Tuning an antibody against a NIPSNAP family protein

The target is a NIPSNAP family containing protein from Pseudomonadota, or possibly one domain of it: MIYELRTYRAVPGRLPDVTARLRERILPIWARLGIRQSGFWTTLIGESDAHLIFMLAWDSLAEREVKWQAFLDDPEWHQVRIDTESNGPIIANITNELLVPTDFSALK

The binder starts as this antibody Fv: VH: QITLKESGPTLVKPTQTLTLTCTVSGFSLTDYDVHWIRQPPGKALEWLGVIFNAGLTRYNAAFMSRLTITKDNSKNQVVLTMNNMDPVDTATYYCARLLDGTAGFGYWGQGTLVTVSS VL: DIQMTQSPSSLSASVGDRVTITCKASQDIIYFLAWYQQKPGKAPKLLIYDADDRATGVPDRFSGSGYGTDFTFTISSLQPEDIATYFCQQALGTTLTFGQGTKLEIK

Predicted structure:
């Protein structure tokens, strides 16, 4: 199993809009495309309280290549972005890391 | 019980199109990916491609110009179509599924030998 | 594509012998490697996944090790029923690739 950690830094004051978009609009699209998530977090204590952090799960890099590109090209996603960013962008910065579990990881 | 079984012609003439059907049982094609893998006599296995649970596909670049994988979820069937067959395409063709939570093929069909000759 | 080079191509050993087969990847595949047994006229059988994890029902005499590019498959005490071809497969790349196989015979 390969995991992808993604960090969305929200535009100031827009973190509720980021979480709502994921919950209400994006998760149904990912379910249709077969994209699995392993969790979503916001920061309790840390560098910023404007982050949404989440983990995707991939069986292979081939799965990720095909399914993530299908999401990026998805017409429903394009419409969701237009709808939710009508008053400007809601995400300022995105970072990601592709991760492999160690042999002692509880999550593999 | 999880099973996969390949069916289709065993003899194909050069330039013809091969169509093989993988019939699955014991799991849903909406939940699991199915791969096609072939083995020329006495040679290494070659991965041909995959159809994902959501119906997207990925093909080995060496075959992608003449390879199509489709499925019918309600019939539990995955179909391999390979155009312009050549004698070098003579092989045993397998459909296979990953073992849960791994990248290893835990489930294989029995295989079907396809001979391409005049 | 990631090439898998397997050694030796054939091997002859006696019952009770320790058998070692190696697999080398053309680039770092971490631990995403599987080992298969294939008997004549049969489909492959998964023995080892993630380099060193034994599949359910596989006897303890079969083991795997390695990380990165160099991997080893071992049969600790060869049995008569172990006559087969053994091969590795990398599972990291976007195209899955297999080693050419090692034909194991018993003297």
């Amino acid at each position: 199993m390969i995991y992808e950690l993604r960090t969305y830094r929200a535009v100031p004051g827009r973190l509720p809009d980021v979480t709502a978009r994921l919950r209400e609009r994006i998760l149904p699209i990912w379910a249709r495309l077969g994209i699995r998530q392993s969790g979503f977090w916001t920061t309790l204590i840390g560098e910023s309280d404007a982050h949404l952090i989440f983990m995707l799960a991939w069986d292979s890099l081939a799965e990720r290549e095909v399914k993530w590109q299908a999401f990026l090209d998805d017409p429903e996603w394009h419409q969701v972005r237009i709808d939710t960013e009508s008053n400007g962008p809601i995400i300022a910065n995105i970072t990601n890391e592709l991760l492999v579990p160690t042999d002692f990881s509880a999550l593999k | 019980q999880i099973t996969l079984k390949e069916s289709g012609p065993t003899l194909v003439k050069p330039t013809q199109t091969l169509t093989l059907t993988c019939t699955v049982s014991g799991f849903s094609l909406t939940d699991y990916d199915v791969h096609w893998i072939r083995q020329p006599p006495g040679k290494a296995l070659e991965w041909l491609g995959v159809i994902f649970n959501a119906g997207l596909t990925r093909y080995n670049a060496a075959f992608m110009s003449r390879l199509t994988i489709t499925k019918d979820n309600s019939k539990n069937q995955v179909v391999l179509t390979m155009n312009n067959m050549d004698p070098v395409d003579t092989a045993t063709y397998y459909c296979a599924r990953l073992l849960d939570g791994t990248a290893g093929f835990g489930y294989w069909g029995q295989g079907t030998l396809v001979t391409v000759s005049s | 594509d990631i090439q898998m080079t397997q050694s030796p191509s054939s091997l002859s050993a006696s019952v009770g012998d320790r058998v070692t087969i190696t697999c080398k990847a053309s680039q770092d595949i971490i631990y995403f490697l599987a080992w298969y047994q294939q008997k004549p006229g049969k489909a492959p059988k998964l023995l080892i996944y993630d380099a060193d994890d034994r599949a359910t029902g596989v006897p303890d005499r079969f083991s795997g090790s390695g990380y990165g590019t160099d991997f080893t498959f071992t049969i600790s005490s060869l049995q008569p029923e172990d006559i087969a071809t053994y091969f590795c497969q990398q599972a990291l790349g976007t195209t899955l690739t297999f080693g050419q196989g090692t034909k194991l015979e018993i003297k």

The site centers on the target stretch from Asp59 to Ala70, mostly helix, where hydrophobic Leu61, Ala62 and Val66 lie among charged Glu63, Glu65 and Lys67. Around it are Met1, Ile2, the segment from Arg32 to Arg36, and a loop carrying Val100 and Pro101.

Antibody residues are marked heavy or light, and numbering is sequential along each chain. All structures and binding effects here come from a predictive model, with nothing measured. Each mutant is built on the parent, the best design so far, and compared with it.

What does heavy F52Y + L98F do to the starting design?

Result: It ranks worse. In the parent, heavy Phe52 in CDR-H2 rests against target Glu63, Val66 and Lys67, while heavy Leu98 in CDR-H3 makes no lasting contact. The added hydroxyl may fit poorly against the helix, but the mutant cannot be placed reliably enough to tell.

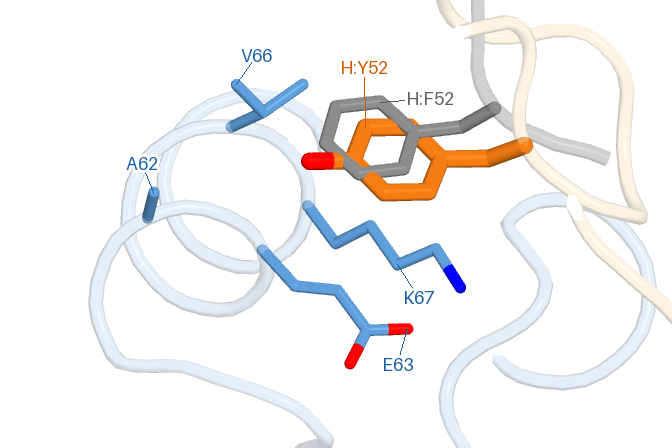
Heavy F52Y, with the old side chain gray, the new one orange, and target Ala62, Glu63, Val66 and Lys67 blue. Only one of the repeated predictions is pictured each time, with dashes for its possible hydrogen bonds; the discussion ignores those that don't recur across predictions.

How does light Y31F + T94A fare?

Result: Predicted binding is much weaker. Light Tyr31 in CDR-L1 hydrogen-bonds to the backbone of target Pro101, and light Thr94 in CDR-L3 touches target Leu61 and Ala62. Each substitution removes a hydroxyl, though the mutant's uncertain pose leaves the cause open.

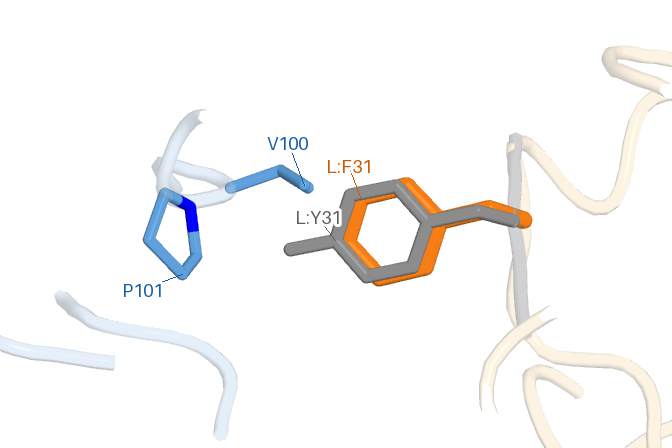
Light Y31F beside target Val100 and Pro101.

What about heavy G101R + light L96W?

Result: Predicted affinity increases greatly, and this mutant becomes the parent. Neither original residue has a steady contact. Now heavy Arg101 in CDR-H3 reaches target Met1, and light Trp96 in CDR-L3 lies against target Ser60 and Ala62. The larger side chains probably fill empty space, together outweighing the like charge of nearby target Arg36 and the lost packing of light Tyr31 on target Pro101.

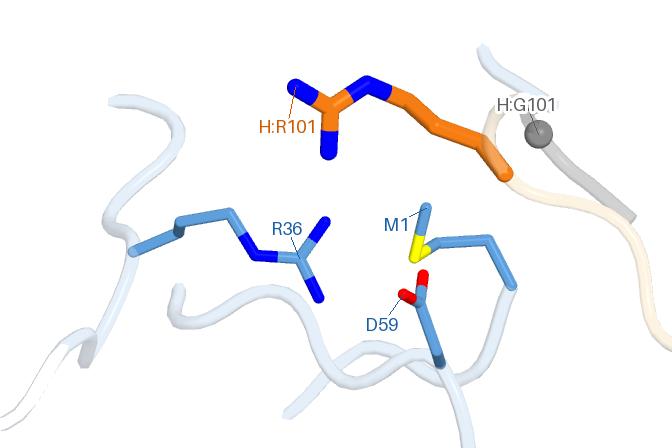
Heavy G101R with target Met1, Arg36 and Asp59.

What happens with heavy R58S + light G93S?

Result: The mutant ranks far worse. Heavy Arg58 in CDR-H2 forms a salt bridge with target Glu65 and contacts Ala62 and Val66, whereas serine only grazes Val66. Light position 93 stays marginal, and light Trp96 loses target Ala62. The missing charge pair is a plausible cause.

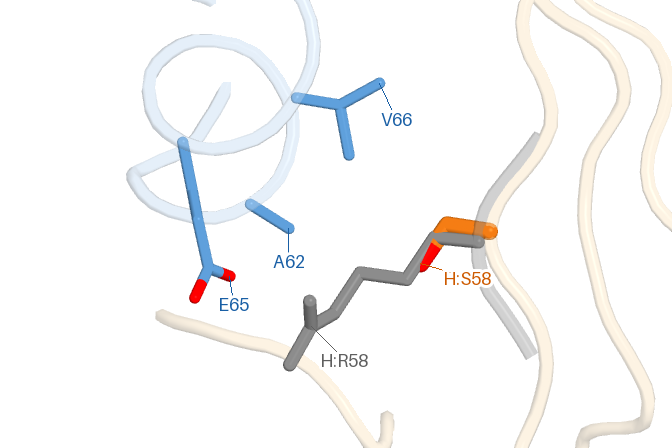
Heavy R58S with target Ala62, Glu65 and Val66.

How does heavy N53S + light W96Q compare?

Result: The predicted effect is strongly negative. Heavy Asn53 in CDR-H2 hydrogen-bonds to target Lys67, which serine may be too short to reach. Glutamine lacks the broad ring that light Trp96 lays over target Ser60 and Ala62. No dependable pose emerges to check either idea.

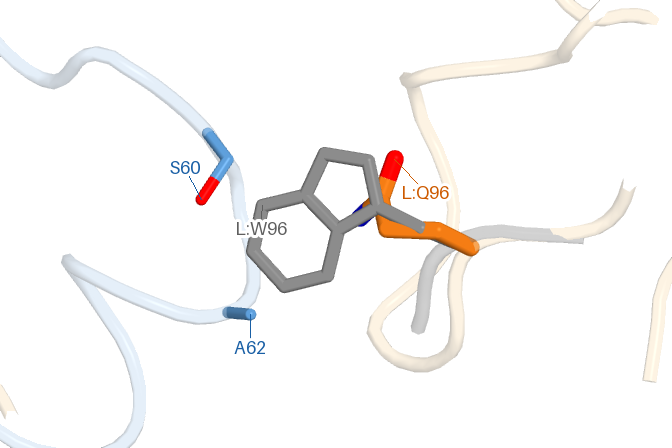
Light W96Q beside target Ser60 and Ala62.

What follows from heavy L56K + R101G?

Result: Predicted affinity decreases sharply. Heavy Leu56 in CDR-H2 covers target Val66, Lys67 and Ala70, so lysine would bring charge to a largely hydrophobic patch beside another lysine. Glycine at heavy 101 removes the side chain that reaches target Met1. The mutant's own contacts are unresolved.

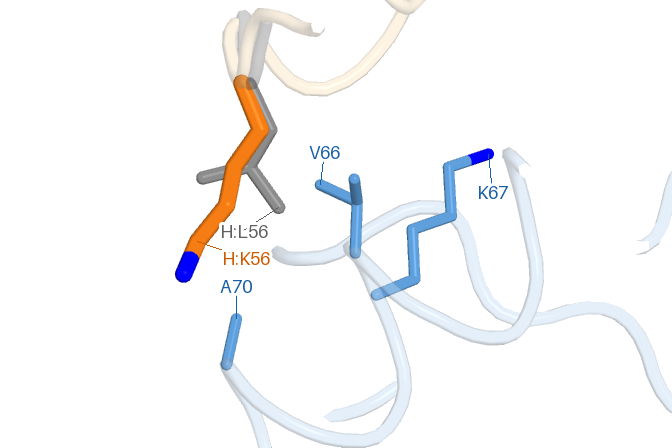
Heavy L56K laid onto the parent's pose, with target Val66, Lys67 and Ala70.

Where does heavy F52Y + light L92A land?

Result: It ranks far worse than the parent. Light Leu92 in CDR-L3 meets target Leu61, a hydrophobic contact that alanine would probably lose, and heavy Phe52 again gains a hydroxyl beside the helix. With no trustworthy pose, their roles remain unclear.

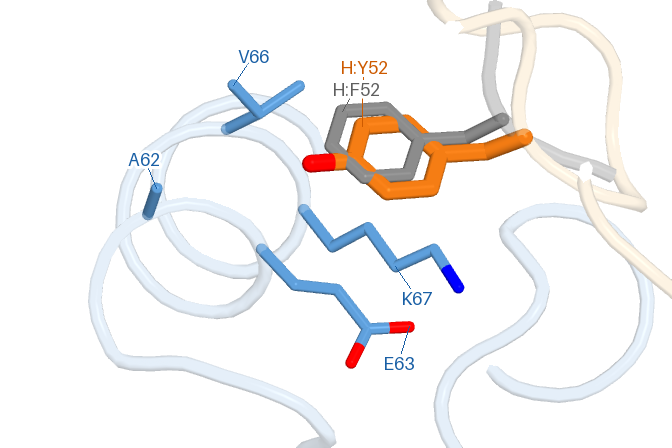
Heavy F52Y near target Ala62, Glu63, Val66 and Lys67.

What does heavy F52W + light W96R change?

Result: Binding is predicted to be far weaker. Heavy Trp52 keeps the phenylalanine's contacts and adds target Ala62, but light Arg96 only skims target Asp59 and Ser60. Heavy Leu56, Arg58 and Arg101 lose their packing on target Ala70, Ala62 and Met1, respectively. New salt bridges, from heavy Asp33 to target Arg36 and light Asp53 to target Lys108, apparently cannot make up for the looser fit.

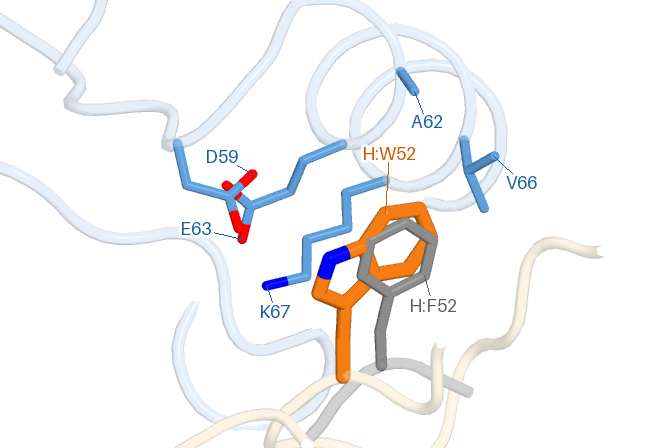
Heavy F52W with target Asp59, Ala62, Glu63, Val66 and Lys67.

And heavy R101G + light L92M?

Result: The predicted effect is large and negative. Glycine gives up the reach of heavy Arg101 toward target Met1, while methionine keeps light 92 hydrophobic but changes the shape offered to target Leu61. Losing arginine seems the more drastic change, though the mutant's placement is uncertain.

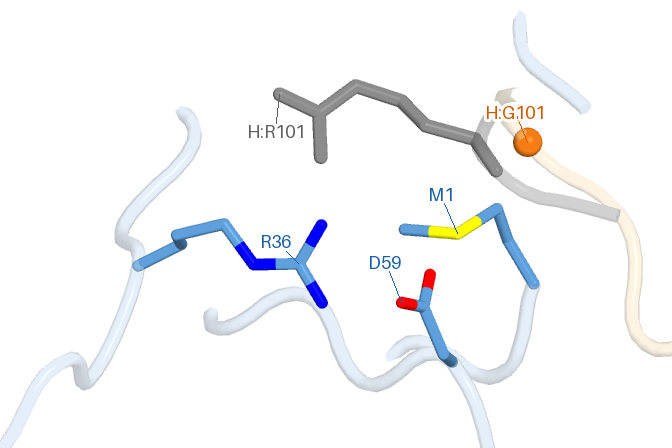
Heavy R101G near target Met1, Arg36 and Asp59.

How does heavy R58K + L98F fare?

Result: It ranks better, and both substitutions pass into the new parent. Heavy Lys58 keeps the salt bridge to target Glu65 and the contact with Val66, while letting go of Ala62. Light Thr94 gains packing against target Glu65. Heavy Phe98, like the leucine before it, has no steady target contact, so the contacts do not fully explain the gain.

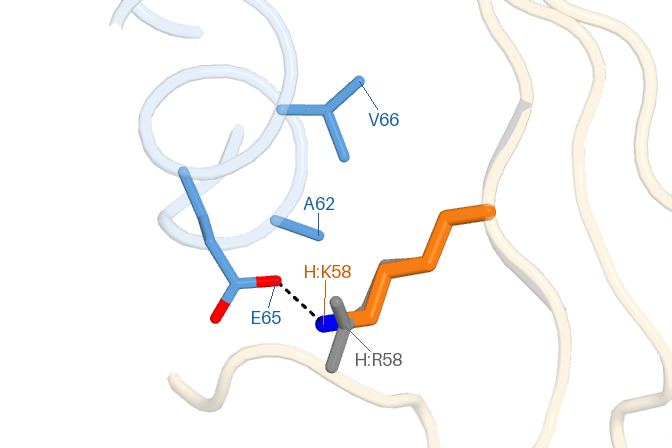
Heavy R58K with target Ala62, Glu65 and Val66.

What comes of heavy L56K + light T94A?

Result: Predicted affinity decreases steeply. Heavy Lys56 still touches target Val66 and Ala70 but loses Lys67, perhaps through charge repulsion. Light Ala94 merely brushes target Ala62, where threonine sits against Leu61 and Glu65. Both losses may contribute.

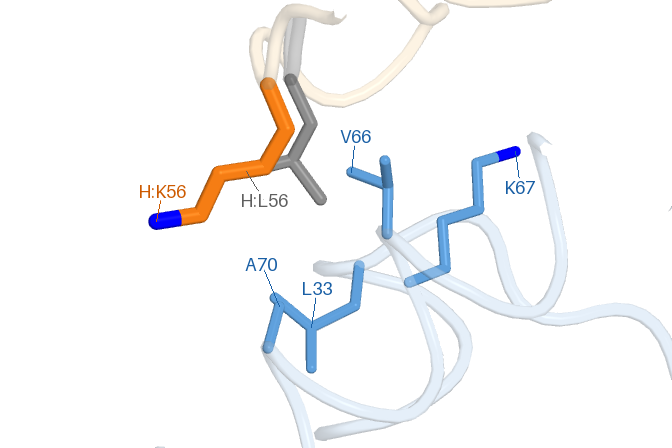
Heavy L56K among target Leu33, Val66, Lys67 and Ala70.

What about heavy T57R + light Y31F?

Result: Predicted binding is weaker. Heavy 57 in CDR-H2 hardly meets target Val66 with either side chain. Light Phe31 stays against target Val100 but cannot hydrogen-bond to the Pro101 backbone, which suggests that the tyrosine hydroxyl matters.

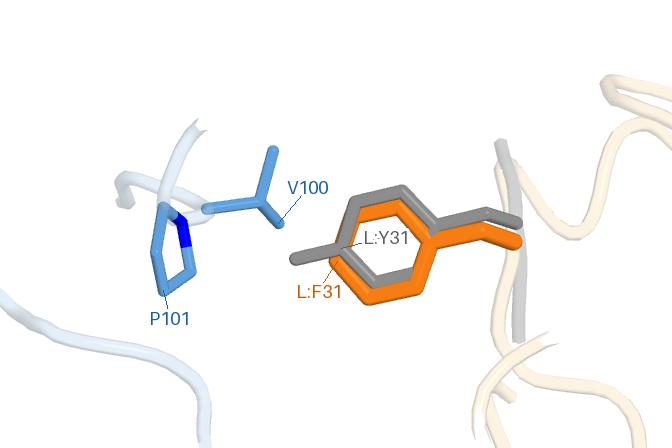
Light Y31F with target Val100 and Pro101.

How does heavy N53Y + T57S compare?

Result: This mutant ranks much worse. Heavy Tyr53 trades the hydrogen bond to target Lys67 for packing and a backbone hydrogen bond at target Gly34, while heavy 57 remains peripheral. The new contacts appear to be a poor exchange.

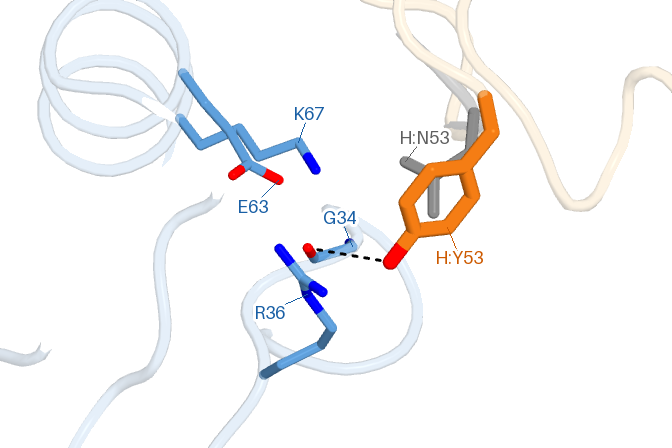
Heavy N53Y with target Gly34, Arg36, Glu63 and Lys67.

What happens with heavy F52W + T57K?

Result: The predicted effect is negative. The antibody adopts a different pose, in which heavy Trp52 leaves target Glu63 and Val66, hydrogen-bonds to the Arg32 backbone and lies against Leu33, Gly34 and Lys67. Heavy Lys57 finds no stable partner. The bigger ring may be hard to accommodate without disturbing its neighbors.

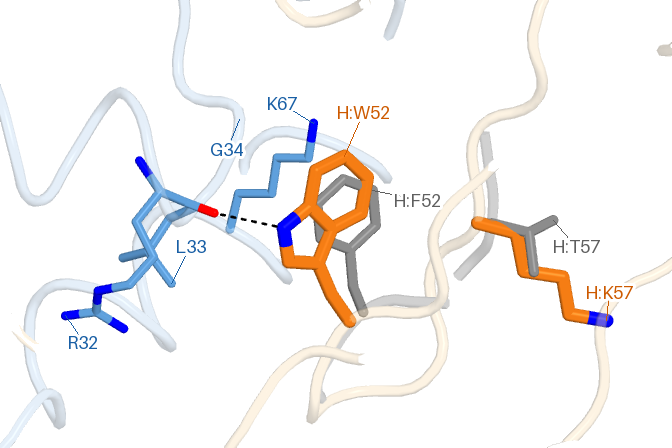
Heavy F52W + T57K, with the parent laid onto the new pose, near target Arg32, Leu33, Gly34 and Lys67.

Where does heavy N53T + R101Q land?

Result: Predicted affinity decreases. In this parent, heavy Arg101 both touches target Met1 and forms a salt bridge with Asp59, whereas neutral glutamine only grazes target Met1 and Lys108. Heavy Thr53 loses the hydrogen bond to target Lys67. Either polar link could account for the drop.

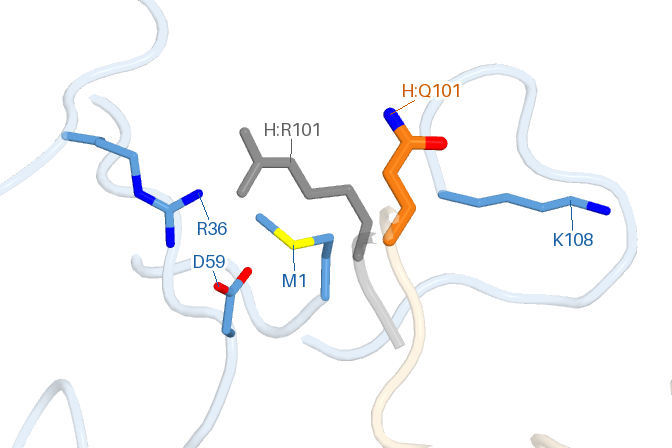
Heavy R101Q with target Met1, Arg36, Asp59 and Lys108.

What does heavy R101M + light F32S do?

Result: It ranks far worse. Heavy Met101 is long but uncharged, losing the bridge to target Asp59 and most of the contact with Met1. Light Phe32 in CDR-L1 covers target Ile2 and Val100, while serine holds neither. The cost is probably both electrostatic and hydrophobic.

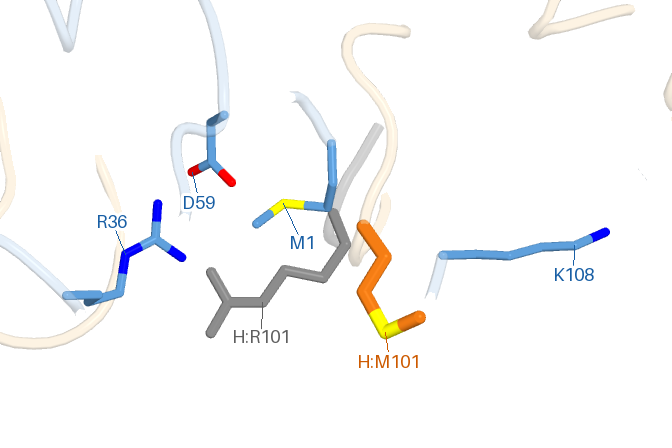
Heavy R101M near target Met1, Arg36, Asp59 and Lys108.

What follows from heavy N53Y + light Y31V?

Result: Predicted binding is much weaker. Heavy Tyr53 again bonds to target Gly34 in place of Lys67. Light Val31, presumably too short, loses both the packing on target Val100 and the hydrogen bond to Pro101.

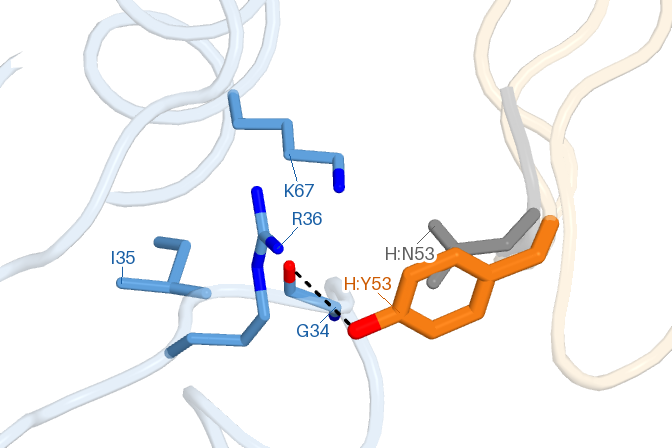
Heavy N53Y beside target Gly34, Ile35, Arg36 and Lys67.

The best design carries heavy R58K + L98F + G101R and light L96W. It ranks far better than the start, and its interface is predicted with confidence.

Its sequence is: VH: QITLKESGPTLVKPTQTLTLTCTVSGFSLTDYDVHWIRQPPGKALEWLGVIFNAGLTKYNAAFMSRLTITKDNSKNQVVLTMNNMDPVDTATYYCARFLDRTAGFGYWGQGTLVTVSS VL: DIQMTQSPSSLSASVGDRVTITCKASQDIIYFLAWYQQKPGKAPKLLIYDADDRATGVPDRFSGSGYGTDFTFTISSLQPEDIATYFCQQALGTTWTFGQGTKLEIK

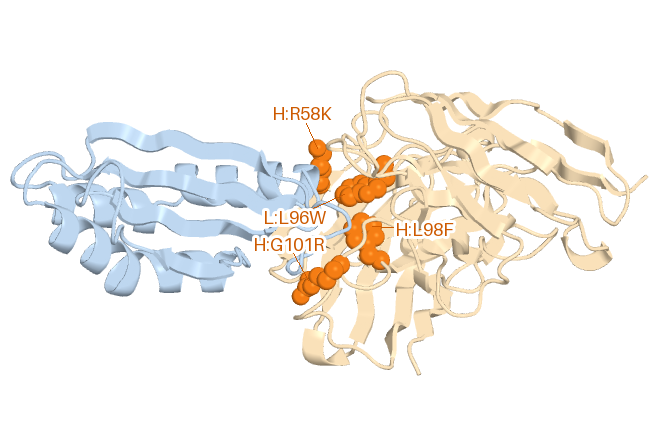
The final complex, with the target pale blue, the binder pale orange and the side chains that differ from the start as orange spheres.

So what does this target want? Every mutant pairs two substitutions, so preferences at single positions are inferred. Along the target helix, the predictions favor close packing: phenylalanine at heavy 52 and leucine at heavy 56 around Val66, tryptophan at light 96 over Ser60 and Ala62, and light Leu92 and Thr94 against Leu61. Near target Val100, they favor aromatic rings at light 31 and 32.

They also favor specific polar links: lysine or arginine at heavy 58 for target Glu65, arginine at heavy 101 for target Asp59, asparagine at heavy 53 for target Lys67, and the hydroxyl of light Tyr31 for the backbone of target Pro101. They argue against trimming these side chains to small residues, neutralizing either salt bridge, enlarging the ring at heavy 52, or putting positive charge at heavy 56 or light 96.